Biochemist: Which surface of the target does this 79-residue minibinder cover? The target is small ribosomal subunit protein uS11 from Thermosipho melanesiensis.

Target: MAKKTRRVVKRKKKIAVDHGVVHIKSSYNNTIITLTDPDGKVITWGSGGTAGFQGTRKGTPYAAQLAADQVAKEAVKLGIKKVDILVKGPGSGREAAIRTFQAAGLEIGTIKDVTPIPFNGCRPKKKRV

Starting binder: SVAMLERQLRIMEAWVEEVASDDPSLMGLAAQLLGQMRRALERAKRTQGDPVLNQAAIDDFNLDMEVTATLLEIKLENQ

Here is the predicted structure of the unmutated complex.
Amino acid sequence: MAKKTRRVVKRKKKIAVDHGVVHIKSSYNNTIITLTDPDGKVITWGSGGTAGFQGTRKGTPYAAQLAADQVAKEAVKLGIKKVDILVKGPGSGREAAIRTFQAAGLEIGTIKDVTPIPFNGCRPKKKRV
Amino acid sequence: SVAMLERQLRIMEAWVEEVASDDPSLMGLAAQLLGQMRRALERAKRTQGDPVLNQAAIDDFNLDMEVTATLLEIKLENQ
Repeated sequence: MAKKTRRVVKRKKKIAVDHGVVHIKSSYNNTIITLTDPDGKVITWGSGGTAGFQGTRKGTPYAAQLAADQVAKEAVKLGIKKVDILVKGPGSGREAAIRTFQAAGLEIGTIKDVTPIPFNGCRPKKKRV
Repeated sequence: SVAMLERQLRIMEAWVEEVASDDPSLMGLAAQLLGQMRRALERAKRTQGDPVLNQAAIDDFNLDMEVTATLLEIKLENQ
């Protein structure tokens, strides 16, 4: 019978999370910034498009700075105090985004580059050898 | 091409349903992004006679698709 007593989640307007994870995906034409809780549940996101840029300007450091600022402000508004940062991709906006989160009044935990390694020069696949 | 974008939208809609159906907040975010992709697709259809505006619509569609895919990938990575 004790299913899930003591839950008061319906009437709260803040999430009860003080630690988040920022996923920065920086590609040639875009920088995408996604804020999640520690379990990976998406809270909000921003991009060069949400910052108002078009074309290849969506991947510029300035577009990344503005997108990161939008996400960082939302994080602070939700009560998040500390973030870890996971960075993917080689685009020029990744450092600008990181610097923006460092400047936003959030405590920065780890910063890790988790860029996946694609096929690299036609490596032999499973042709076993 | 517009036909390729239409196919990509249908694939993304199916992927959203498969991955986000048990997560109402993710489903809500993804539904908004799918709506944006559809509007960008309609702009791409209307702007085929203007290469600059057409490419801008295609770029917007592709960004929204990339964002949607990123959100789904994060969900899958955290199972």

Structural biologist: It covers a face of strands and adjoining loops, mainly with helix 3. Binder L63, V67, L71 and I74 lie across target I32, W45, T34, V42 and H23, and helix 2 adds L29 and L33. All structures and binding outcomes here are computational estimates, with no measurement behind them.

Biochemist: How does a mutant with D59L and N78S, both in helix 3, fare?

Structural biologist: It ranks lower than the start. L59 reaches target G55, but the short serine gives up most of the packing against target D39 and G40, and binder E66 moves its hydrogen bond from target N30 to S27. Either swap could be responsible, and neither is kept.

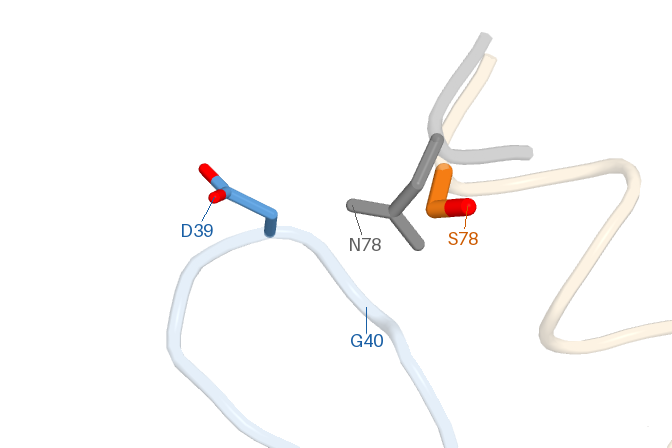
N78S beside target D39 and G40, with the old side chain gray, the new one orange and target residues blue. In every panel, a dashed line is a polar contact in that particular model; the text counts only contacts that most of the models share.

Biochemist: What about L63Y, E66Q, E77W and N78R along the same helix?

Structural biologist: That ranks far lower, with no reliable placement of the binder. Originally, L63 sits against target N30, I32 and K58, E66 hydrogen-bonds to target N30, and E77 pairs with target K88. Added bulk and the loss of two acids may suit this surface poorly.

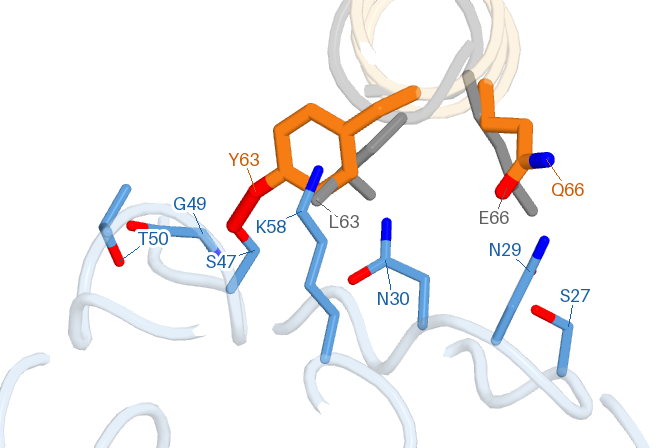
L63Y and E66Q near target S27, N30 and K58.

Biochemist: And A69E with L71F, also in helix 3?

Structural biologist: This mutant ranks far higher and becomes the best design so far. F71 retains leucine's contacts with target T34 and V42 and also reaches W45, plausibly filling the hydrophobic patch better. E69 only grazes target K25, though its charge may help. Binder I74 gains target T36, while T70 loses its hydrogen bond to target K25. The two swaps' contributions cannot be separated.

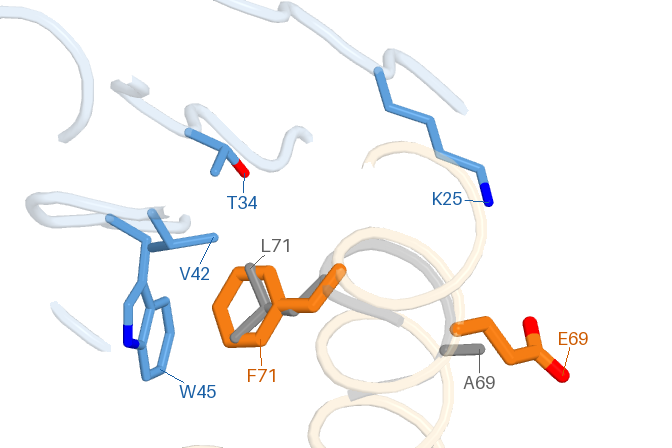
L71F and A69E with target K25, T34, V42 and W45.

Biochemist: What does adding S25W in helix 2 and E73D in helix 3 do?

Structural biologist: The ranking hardly moves, so neither stays. W25 lies against target R11, K13 and K41 and hydrogen-bonds to the V42 backbone, but the shorter D73 loses a salt bridge to target K25. Gain and loss may cancel.

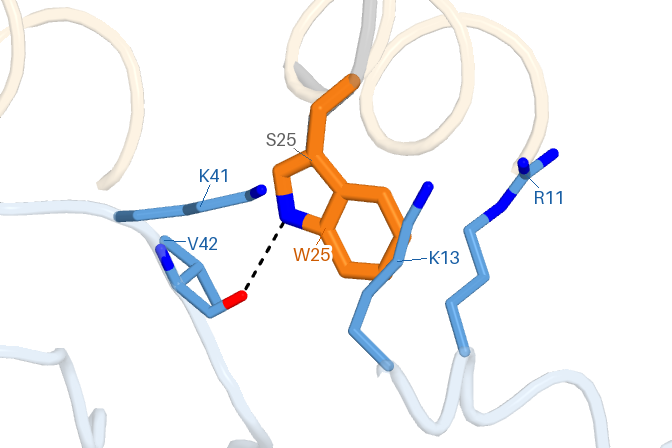
S25W near target R11, K13, K41 and V42, with the old binder laid onto the new pose.

Biochemist: Suppose it is S25H, with D64Y in helix 3?

Structural biologist: That ranks slightly higher, and both carry forward. Where serine merely brushes target K41, histidine rests against it and hydrogen-bonds to the V42 backbone. Y64 meets target W45, whereas the aspartate has no steady partner. Either ring could supply the gain.

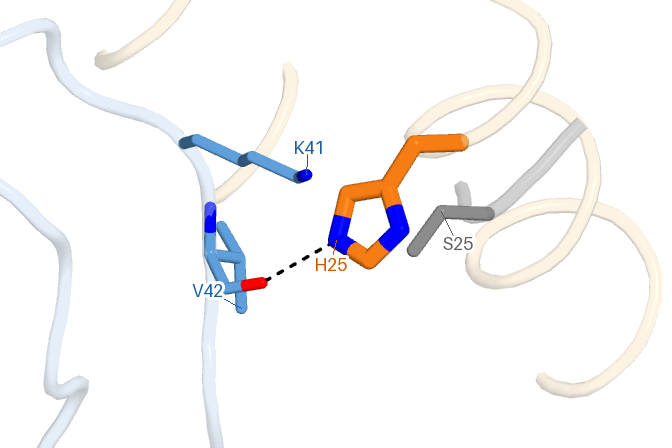
S25H beside target K41 and V42.

Biochemist: How about E18D in helix 1 and L29M in helix 2?

Structural biologist: They rank lower than the best design so far. D18 forms a salt bridge with target K125, and M29 extends from target V42 to I43. However, the binder shifts and its H25 stops packing against target K41, which may outweigh those additions.

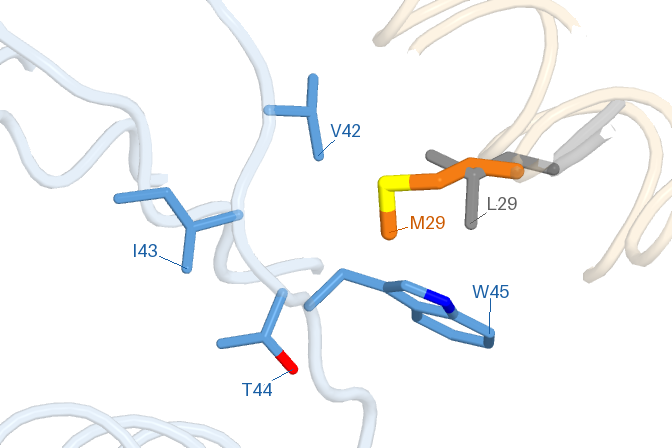
L29M alongside target V42, I43, T44 and W45.

Biochemist: What happens with Q36R in helix 2 and E77D in helix 3?

Structural biologist: The rank is essentially unchanged, and both are set aside. R36 only skims target W45. D77 preserves the salt bridge to target K88, so a shorter acid seems sufficient there.

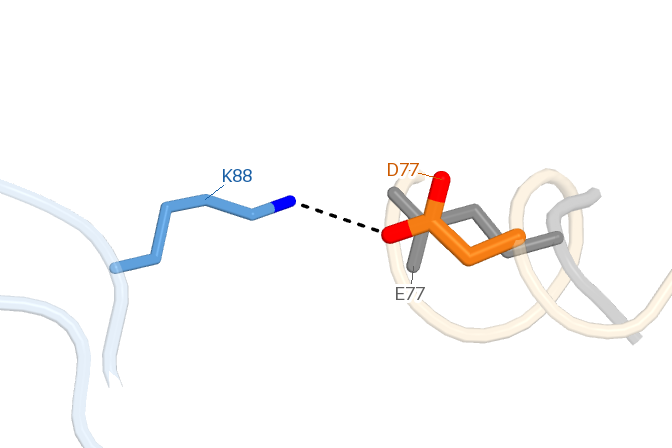
E77D next to target K88.

Biochemist: And E18D, H25Y, E69Q and N78Q, across all three helices?

Structural biologist: This combination ranks lower. Y25 keeps histidine's contacts and Q78 touches target G40 as well as D39, but the binder moves and its Y64 leaves target W45. That loss, or removing an acid near target K25, might explain the drop.

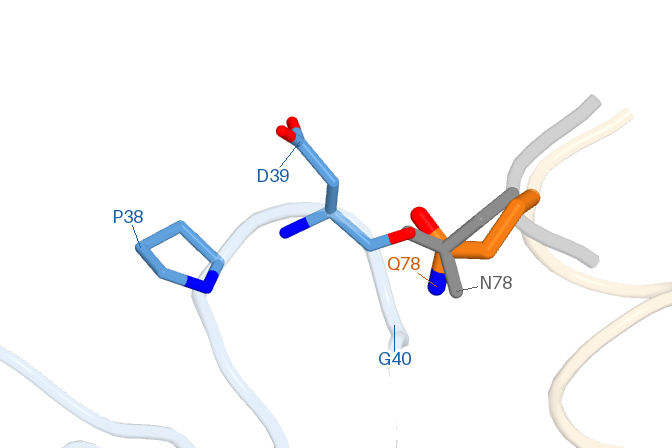
N78Q by target P38, D39 and G40.

Biochemist: Where do W15R in helix 1 and L33Q in helix 2 land?

Structural biologist: About level, so the best design so far stands. R15 loses tryptophan's contact with target P124, while Q33 still leans on target W45. Neither original side chain looks essential.

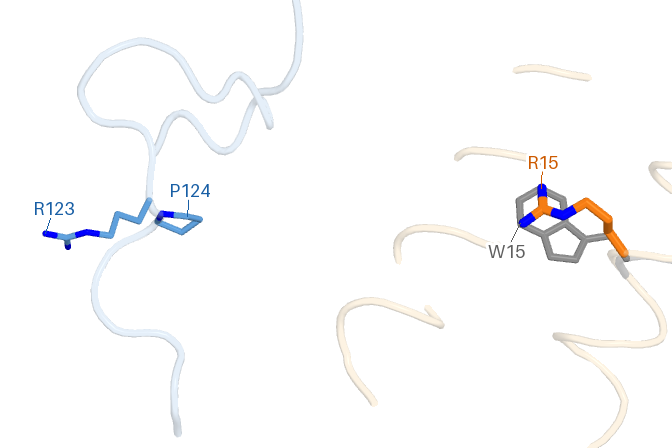
W15R near target R123 and P124.

Biochemist: What of F71H and I74L in helix 3?

Structural biologist: The mutant ranks far lower. H71 loses target T34, and L74 loses target T36 and G40. The pose changes, and binder E66 no longer hydrogen-bonds to target N30. A more polar ring and a differently branched chain probably fit this patch less well, though either could dominate.

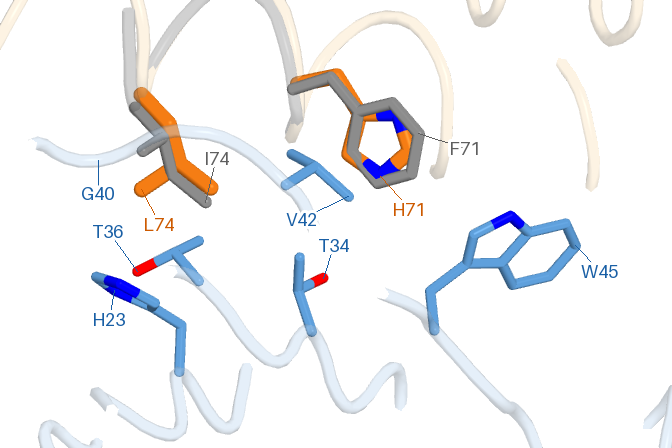
I74L and F71H among target H23, T34, T36, G40, V42 and W45.

Biochemist: Take W15R again, with M65R, V67I and F71W in helix 3.

Structural biologist: Together they rank lower. W71 keeps phenylalanine's partners and adds a hydrogen bond to target T34, but R65 brings positive charge near target R123. The binder repositions, and its Y64, E66 and E73 lose interactions with target W45, N30 and K25, respectively. Repulsion or crowding could be the cause.

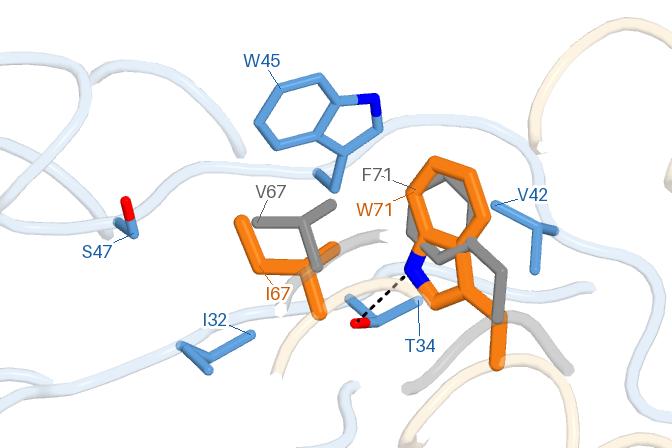
F71W and V67I with target I32, T34, V42 and W45.

Biochemist: How do V19D, H25A, L33I and T70G, spread over the three helices, compare?

Structural biologist: They rank about the same and are not kept. A25 loses the hydrogen bond to target V42. G70 loses packing and a hydrogen bond to target K25, both of which threonine makes in the best design so far. In the shifted pose, binder D23 pairs with target K41, perhaps compensating.

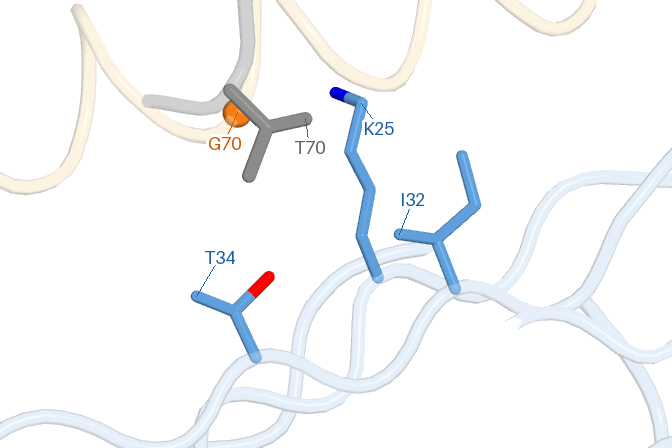
T70G near target K25, I32 and T34.

Biochemist: And V67R with L76W, in helix 3?

Structural biologist: Those rank far lower, and the prediction gives no dependable pose. V67 normally nestles against target I32 and W45, where a long, charged arginine is probably costly. L76 only brushes target P124, but a penalty from tryptophan cannot be excluded.

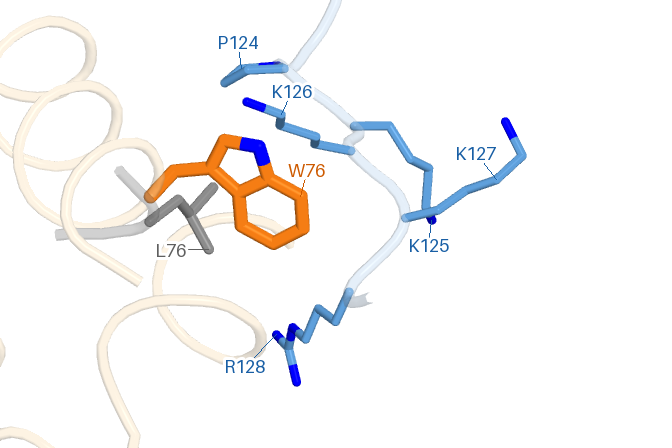
L76W beside target residues P124 through R128.

Biochemist: What about Y64H and V67I on that helix?

Structural biologist: The ranking holds roughly steady, and neither is adopted. I67 keeps valine's contacts with target I32 and W45, as suits a similar hydrophobic residue. The binder shifts and H64 lacks tyrosine's contact with target W45, suggesting that contact is dispensable.

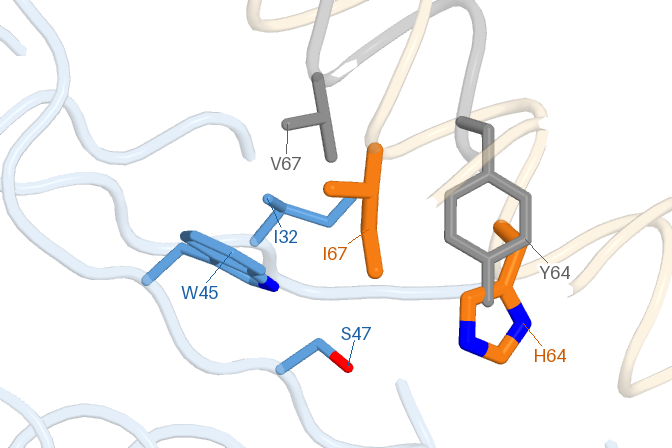
V67I and Y64H by target I32, W45 and S47.

Biochemist: How about M12A in helix 1, A31L in helix 2, and N62I and E77D in helix 3?

Structural biologist: This mutant ranks slightly higher, and all four stay. Binder positions 12 and 31 have no steady target contact before or after, I62 lightly touches target N29 and N30, and D77 still pairs with target K88. The contacts do not explain the gain.

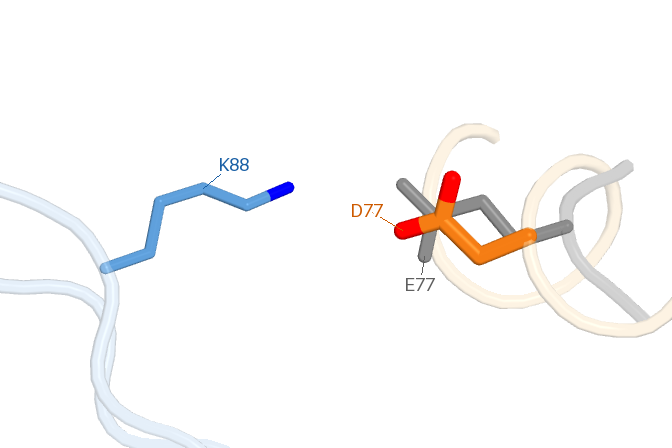
E77D with target K88.

Biochemist: Which design is best overall?

Structural biologist: That one, which ranks far higher than the start and has a confidently predicted interface. It carries M12A, S25H, A31L, N62I, D64Y, A69E, L71F and E77D.

Final binder: SVAMLERQLRIAEAWVEEVASDDPHLMGLALQLLGQMRRALERAKRTQGDPVLNQAAIDDFILYMEVTETFLEIKLDNQ

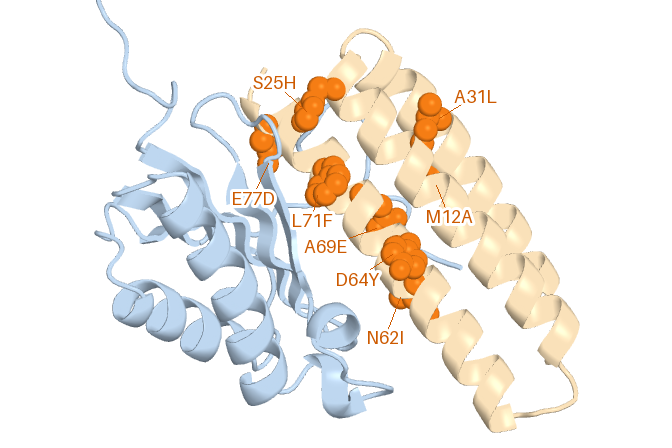
The final complex, with the target pale blue, the binder pale orange and side chains that differ from the start as orange spheres.

Biochemist: So what does this target want from a binder?

Structural biologist: The predictions favor a hydrophobic stripe on helix 3: leucine at 63, valine or isoleucine at 67, phenylalanine at 71 and isoleucine at 74, covering target I32, W45, V42 and T34. Around it, binder E66 hydrogen-bonds to target S27 and N30, E73 pairs with target K25 and K88, and either acid at 77 reaches target K88. Binder L29 covers target V42, while H25 and Y64 add contacts that appear helpful but replaceable.

They disfavor mutants that put charge or polarity into the stripe, as with V67R and F71H, or larger rings, as with L63Y and F71W. Each of those comes with other swaps, so the individual penalties remain inferences.